Interviewer: The target is a universal stress protein from Desulfosarcina, possibly one domain of it.

Target sequence: MKIMVCFDNSPESITALREAAQLAKAFQGDVLVVTSVAGDQQYYPKLIEPYEENLKEAQDYMEKMGISCQIKIAYRDVDSNVGEGLAEFAKEENVDKIVVGIRNRSKLGKLFLGSKAQTLLLMAHCPVVGVKKDNSEAVAPS

Starting minibinder: GMTREEAKELVKEVVEEARKRGATAFKYKLGGQEIPVDVDDEEDFEYAVEDVHEAELLIRRRPELKDFMEIKFIIEN

Backbone model:
């Protein structure tokens, strides 16, 4: 089983990373940690270095947990939605599940799906597992 | 399509209008949700800008999703 984590170093994406580790253990699966970046940035190493550093930290976390992990930057069309780019990349990589962080606005204690997450849910070829910051169980769309 | 700066300007206008009406918050509709924005919260502001921009990018490429993804602002006094 190949599990893709949508990672942008936000608190919810860090929670998604941790949940993906639990899923990978349960299914004896591999993890692919992915950050979406606009395609024109790939020609500027200084713009890419922070993404690579954050992904390396995510990979180090997974390795400490004993999980087989790859990290990748998914370059999307400059004018495309981030969720659209992630869905396309997940299909190209033949992932079996996508794990994505869900906004939890602490003042309200409620979950909100942003435009990126909703786009991913609409377009993904495989089940999507939404994870909130407080580690409550997420409901996968079917 | 709308640039991120144009999306930021739009949300600023809504914040300014909410403040004129004496409101401390407004909402925007997105995909069947009503998402609140505190007029003084920078994180709420940045999420609203992101949502406006990313929704407009999607609608431009996938106009059949307009009715579901189009953002509408609500200011309640």
């Amino acid at each position: 089983m190949k599990i893709m984590v949508c990672f942008d170093n936000s608190p919810e994406s860090i929670t998604a990373l941790r949940e993906a580790a639990q899923l990978a253990k349960a299914f004896q699966g591999d993890v692919l940690v992915v950050t979406s970046v606009a395609g024109d940035q790939q020609y500027y190493p200084k713009l890419i270095e922070p993404y690579e550093e954050n992904l390396k930290e995510a990979q180090d976390y997974m390795e400490k947990m004993g999980i087989s992990c790859q990290i990748k930057i998914a370059y999307r069309d400059v004018d495309s939605n981030v969720g659209e780019g992630l869905a396309e990349f997940a299909k190209e990589e033949n992932v079996d599940k996508i794990v994505v962080g869900i906004r939890n606005r602490s003042k309200l204690g409620k979950l909100f799906l942003g435009s990126k997450a909703q786009t991913l849910l609409l377009m993904a070829h495989c089940p999507v597992v939404g994870v909130k910051k407080d580690n409550s169980e997420a409901v996968a769309p079917s | 399509g709308m640039t991120r700066e144009e999306a930021k300007e739009l949300v600023k206008e809504v914040v300014e209008e909410a403040r004129k009406r004496g409101a401390t918050a407004f909402k925007y509709k997105l995909g069947g949700q009503e998402i609140p924005v505190d007029v003084d919260d920078e994180e709420d502001f940045e999420y609203a800008v992101e949502d406006v921009h990313e929704a407009e990018l999607l609608i431009r490429r996938r106009p059949e999703l307009k009715d579901f993804m189009e953002i509408k602002f609500i200011i309640e006094n």

Designer: All structures and outcomes here are computed predictions, and none is confirmed by experiment.

Interviewer: What does E56Y do? The binder's Glu56, in helix 2, has no steady contact with the target.

Designer: Predicted affinity stays about level. Tyr56 finds no lasting partner either, and the starting design is kept.

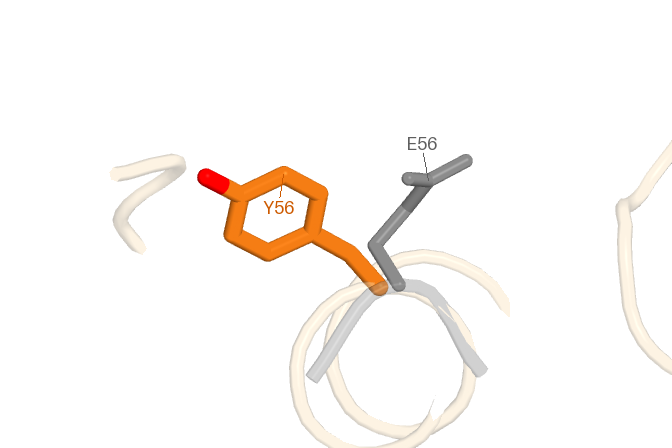
E56Y, with no target residue close enough to draw; close-ups show the old side chain in gray, the new in orange and target residues in blue. Only one of the repeated predictions is pictured each time, with dashes for its possible hydrogen bonds; the text counts only contacts that most of the models share.

Interviewer: What about G31M with E34M? The binder's loop residue Gly31 grazes the target's Gln118, and Glu34 in strand 2 grazes its Phe112.

Designer: The pair is expected to hurt, and is dropped. The model cannot place this binder with confidence, so neither replacement can be singled out.

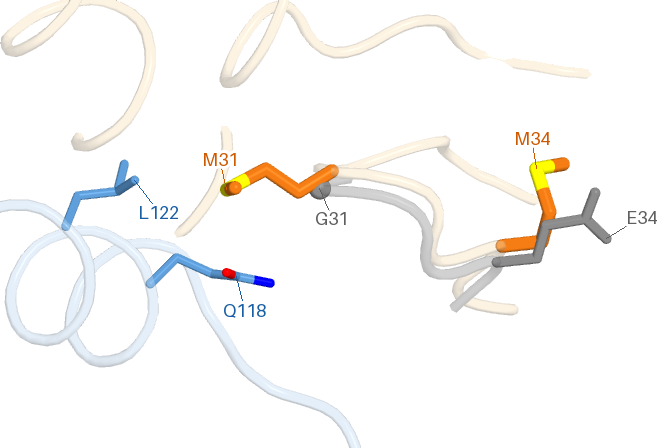
G31M and E34M, with the target's Gln118 and Leu122.

Interviewer: E54M and L58T both lie in helix 2. Glu54 lies against the target's Asn81, Val82 and Lys116, hydrogen-bonding to Asn81 and the Val82 backbone. Leu58 rests on the target's Asn81 and Thr119.

Designer: Predicted affinity rises, making this the best design so far. Met54 keeps the packing and its backbone bond to Asn81, but gives up the bond to Val82. Thr58 hydrogen-bonds to Asn81 and Thr119. Methionine may suit the nonpolar Val82, and a hydroxyl those polar neighbours, but the credit cannot be divided.

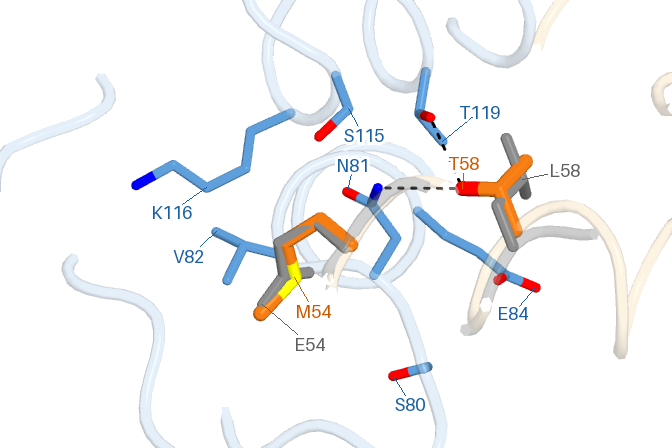
E54M and L58T, with the target's Asn81, Val82, Lys116 and Thr119.

Interviewer: And Q33V? Gln33, in strand 2, lies against the target's Phe112 and Leu113 and hydrogen-bonds to the Leu113 backbone.

Designer: It is a poorer predicted binder, so Gln33 stays. Val33 makes no lasting contact, probably because it is short and has no side-chain hydrogen-bonding group.

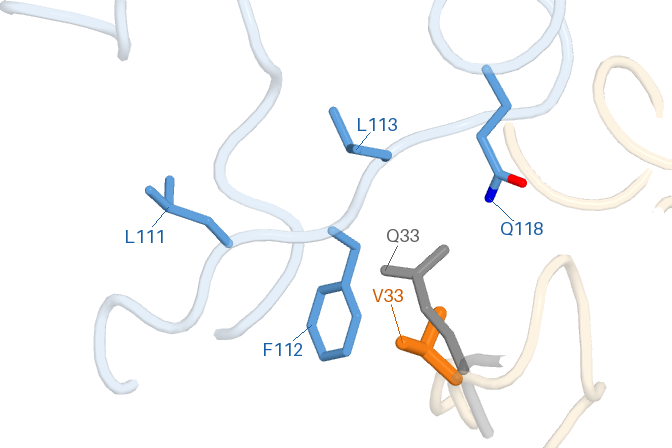
Q33V, with the target's Phe112 and Leu113.

Interviewer: What if Q33L replaces that glutamine, together with D41W? The binder's loop residue Asp41 forms a salt bridge with the target's Lys107.

Designer: That variant is far less likely to bind, by the model, and is discarded. No reliable arrangement emerges. Leucine cannot supply the glutamine's hydrogen bond, nor tryptophan the salt bridge, and either loss could matter.

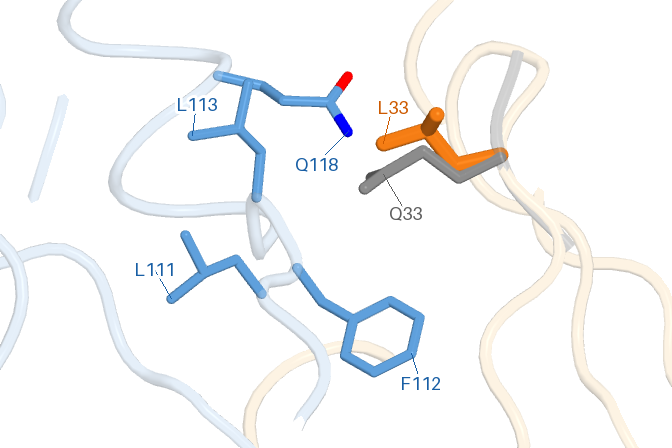
Q33L, with the target's Phe112 and Leu113.

Interviewer: How do Y47R and R62L fare? Tyr47 in helix 2 leans on the target's Arg103 and Arg105, and the binder's loop residue Arg62 on its Met123.

Designer: Predicted affinity falls sharply, and neither is kept. The binder's placement becomes uncertain. Arg47 might be repelled by the target's arginines, but its effect cannot be separated from that of Leu62.

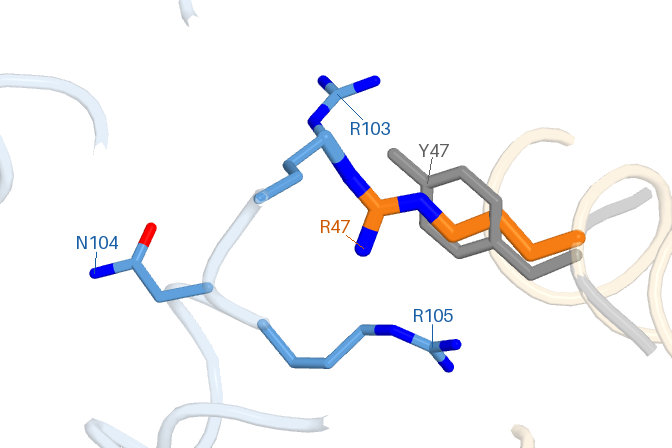
Y47R, with the target's Arg103 and Arg105.

Interviewer: What about R61W? Arg61, in helix 2, forms salt bridges with the target's Asp77, Glu84 and Glu88, and touches Ser80.

Designer: It is expected to hurt, so the arginine remains. Trp61 only hydrogen-bonds to the backbone of the target's Asp79. This acidic patch seems to prefer a positive charge.

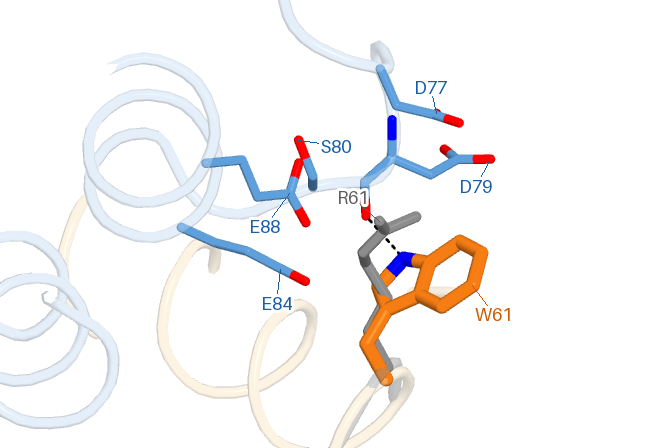
R61W, with the target's Asp77, Asp79, Glu84 and Glu88.

Interviewer: G31N, alone, replaces the glycine that grazes the target's Gln118. What happens?

Designer: It is a better predicted binder and becomes the best design so far. Asn31 sits against Gln118 and hydrogen-bonds to it. Other contacts shift too, but the pairing of amides is a plausible reason.

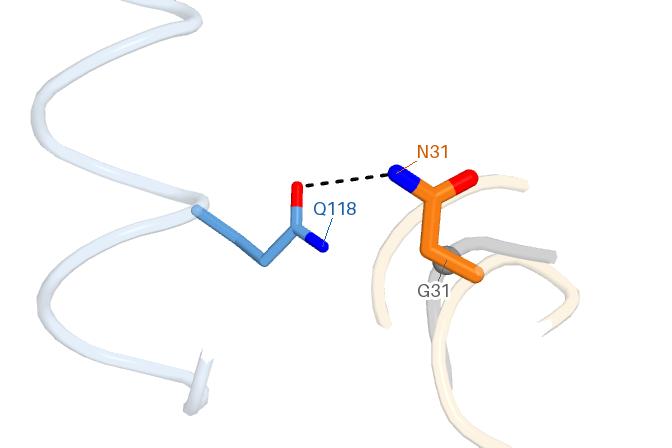
G31N, with the target's Gln118.

Interviewer: And R60F? Arg60, in helix 2, has no steady partner on the target.

Designer: Predicted affinity rises, and Phe60 is carried forward. It has no steady partner either, so the contacts do not explain the gain.

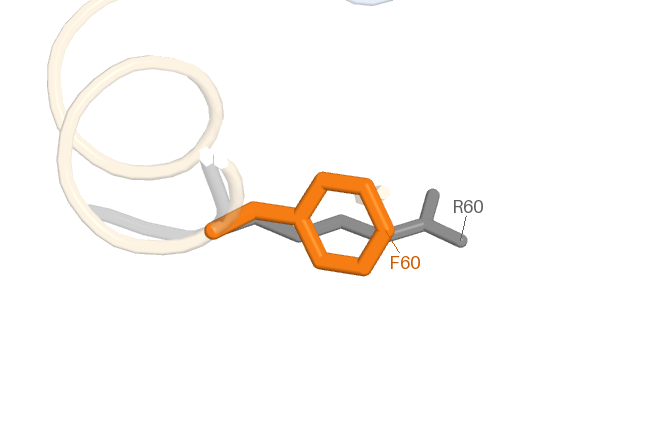
R60F, with no target residue close enough to draw.

Interviewer: E50D shortens an acid in helix 2. Glu50 forms salt bridges with the target's Arg103 and Lys116.

Designer: This variant is less likely to bind, by the model, and is set aside. Asp50 only brushes the target's Ser115 and Lys116. The charge is the same, but it apparently cannot reach far enough.

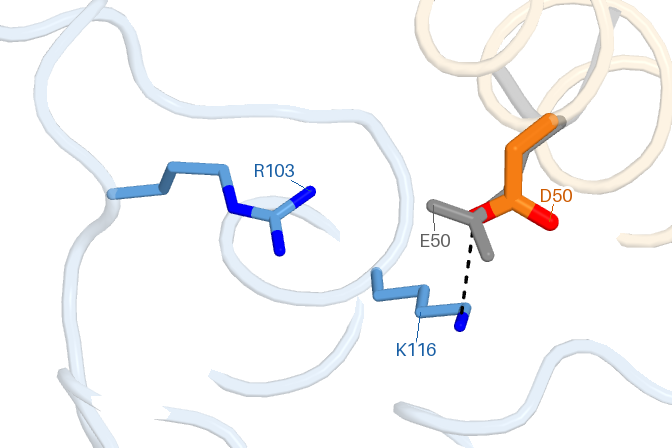
E50D, with the target's Arg103 and Lys116.

Interviewer: What does M69L do? Met69, in helix 3, rests on the target's Ser115 and Gln118.

Designer: Predicted affinity falls, so Met69 stays. Leu69 touches the target's Leu122 instead, and the binder's Thr58 loses its bond to Thr119. The longer, unbranched methionine may fit here more easily.

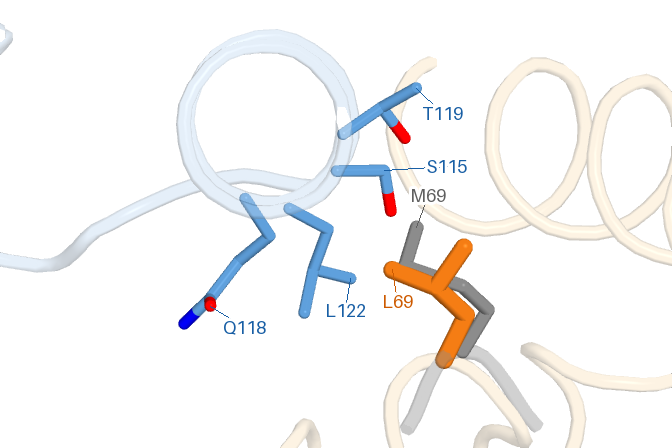
M69L, with the target's Ser115, Gln118 and Leu122.

Interviewer: What about M54E with I74V? Met54 lies against the target's Asn81, Val82 and Lys116, while Ile74 in strand 3 has no steady target contact.

Designer: The result is a far poorer predicted binder, and both are dropped. The model finds no dependable fit. Restoring a charge beside Val82 could be costly, but Val74 might also disturb the binder's fold.

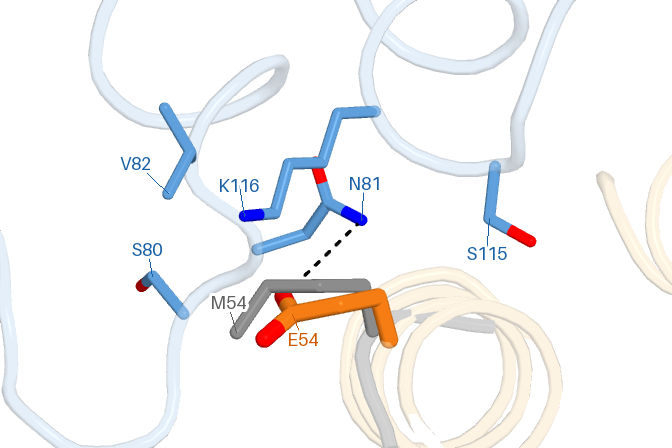
M54E, with the target's Asn81, Val82 and Lys116.

Interviewer: F68Y adds a hydroxyl to Phe68, which sits in helix 3 against the target's Leu122.

Designer: Predicted affinity hardly moves, and Phe68 is retained. Tyr68 rests on Leu122 too, suggesting that either ring serves.

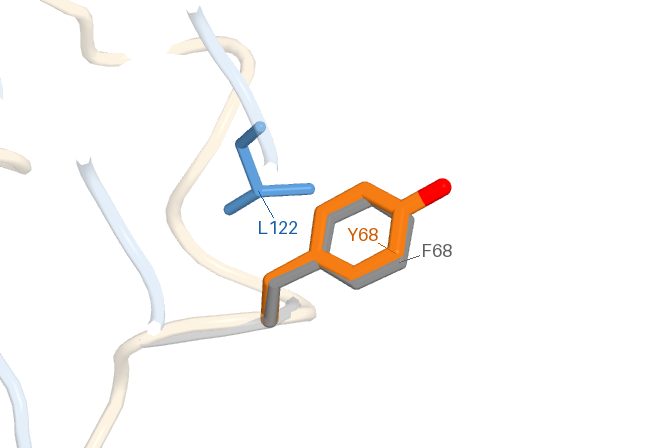
F68Y, with the target's Leu122.

Interviewer: And Q33W, in place of the glutamine that touches the target's Phe112 and bonds to its Leu113 backbone?

Designer: It is expected to hurt badly, and is not kept. Trp33 covers the target's Leu111, Phe112 and Leu113, but the hydrogen bond is gone, and the binder's Tyr47 loses its contact with Arg105. Neither valine nor tryptophan makes that bond, so it probably matters more than added nonpolar surface.

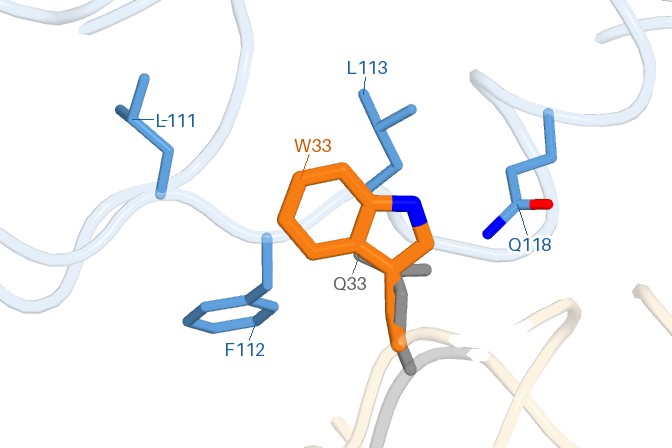
Q33W, with the target's Leu111, Phe112 and Leu113.

Interviewer: M54Q puts an amide where methionine meets the target's Asn81, Val82 and Lys116. How does that go?

Designer: Predicted affinity falls, so Met54 stays. Gln54 adds hydrogen bonds to Asn81 and the Val82 backbone but no longer packs against Val82. Together with the glutamate variants, this suggests that a nonpolar side chain is worth more here than extra polar bonds.

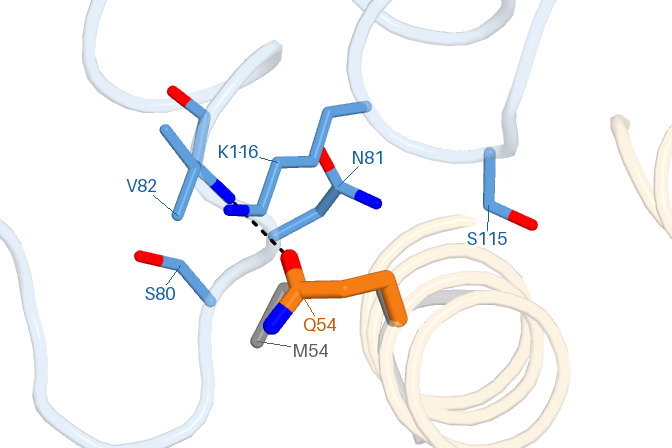
M54Q, with the target's Asn81, Val82 and Lys116.

Interviewer: What about E50D combined with R62H? Glu50 pairs with the target's Arg103 and Lys116, and Arg62 now forms a salt bridge with its Glu84.

Designer: This variant is more likely to bind, by the model, and becomes the best design so far, with both replacements. Asp50 has no steady contact, while His62 hydrogen-bonds to Glu84 and nestles against it and Met123. Since E50D alone is expected to hurt the same parent design, the histidine probably drives the gain, perhaps by serving a polar and a nonpolar neighbour at once.

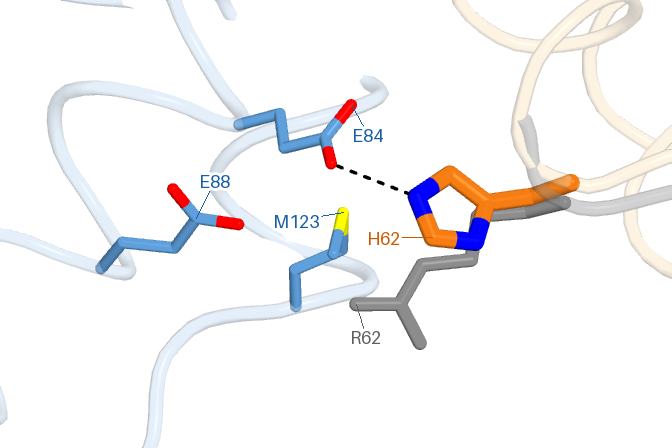
R62H, with the target's Glu84, Glu88 and Met123.

Interviewer: H62Y enlarges that ring against the target's Glu84 and Met123. What follows?

Designer: Predicted affinity falls steeply, and His62 remains. Tyr62 makes the same contacts, so they do not account for the drop. Elsewhere, the binder's Asp38 loses a salt bridge with the target's Lys107, though the link is unclear.

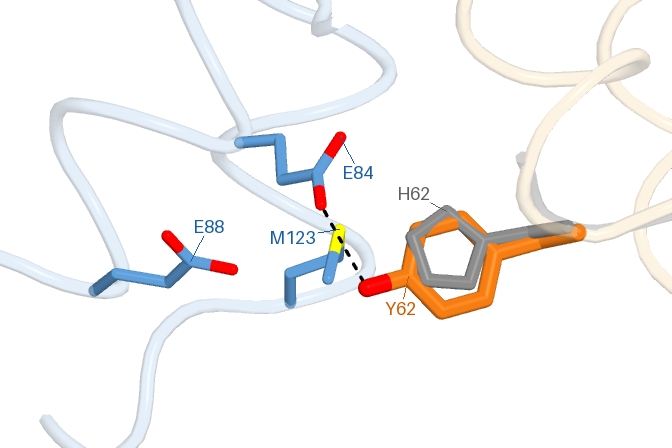
H62Y, with the target's Glu84, Glu88 and Met123.

Interviewer: Which design is best overall?

Designer: The one carrying G31N, E50D, E54M, L58T, R60F and R62H. It is a far better predicted binder than the start, with a confidently modelled interface.

Final sequence: GMTREEAKELVKEVVEEARKRGATAFKYKLNGQEIPVDVDDEEDFEYAVDDVHMAELTIFRHPELKDFMEIKFIIEN

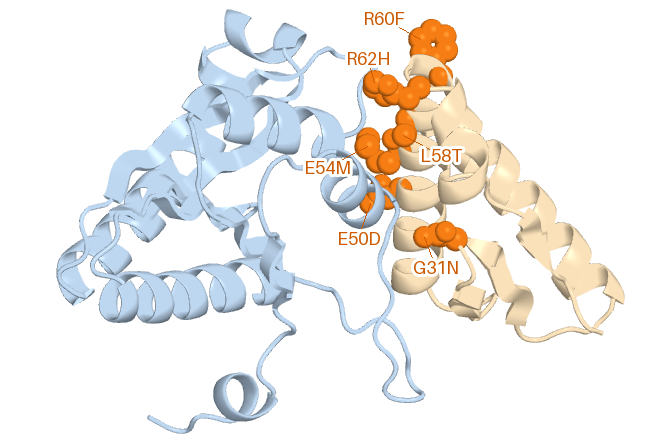
The final complex, with the target in pale blue, the binder in pale orange and side chains that differ from the start as orange spheres.

Interviewer: What does this target want from a binder?

Designer: The predictions favor side chains matched to each patch. On the binder, that means Gln33 bonding to the target's Leu113 backbone, Asn31 pairing with Gln118, and nonpolar Met54 against Val82. They favor positive Arg61 at the target's Asp77 and Glu84, compact His62 between Glu84 and Met123, Met69 by Ser115 and Gln118, and either Phe68 or Tyr68 on Leu122. Phe60 is favored too, for reasons the contacts do not show.

The binder's Thr58 bonds to the target's Asn81 and Thr119, its Tyr47 rests on Arg103 and Arg105, and its Asp41 pairs with Lys107, though none of these is tested alone.

The predictions disfavor nonpolar replacements at binder position 33, polar ones at 54, tryptophan at 61, tyrosine at 62, leucine at 69, and shortening Glu50 on its own.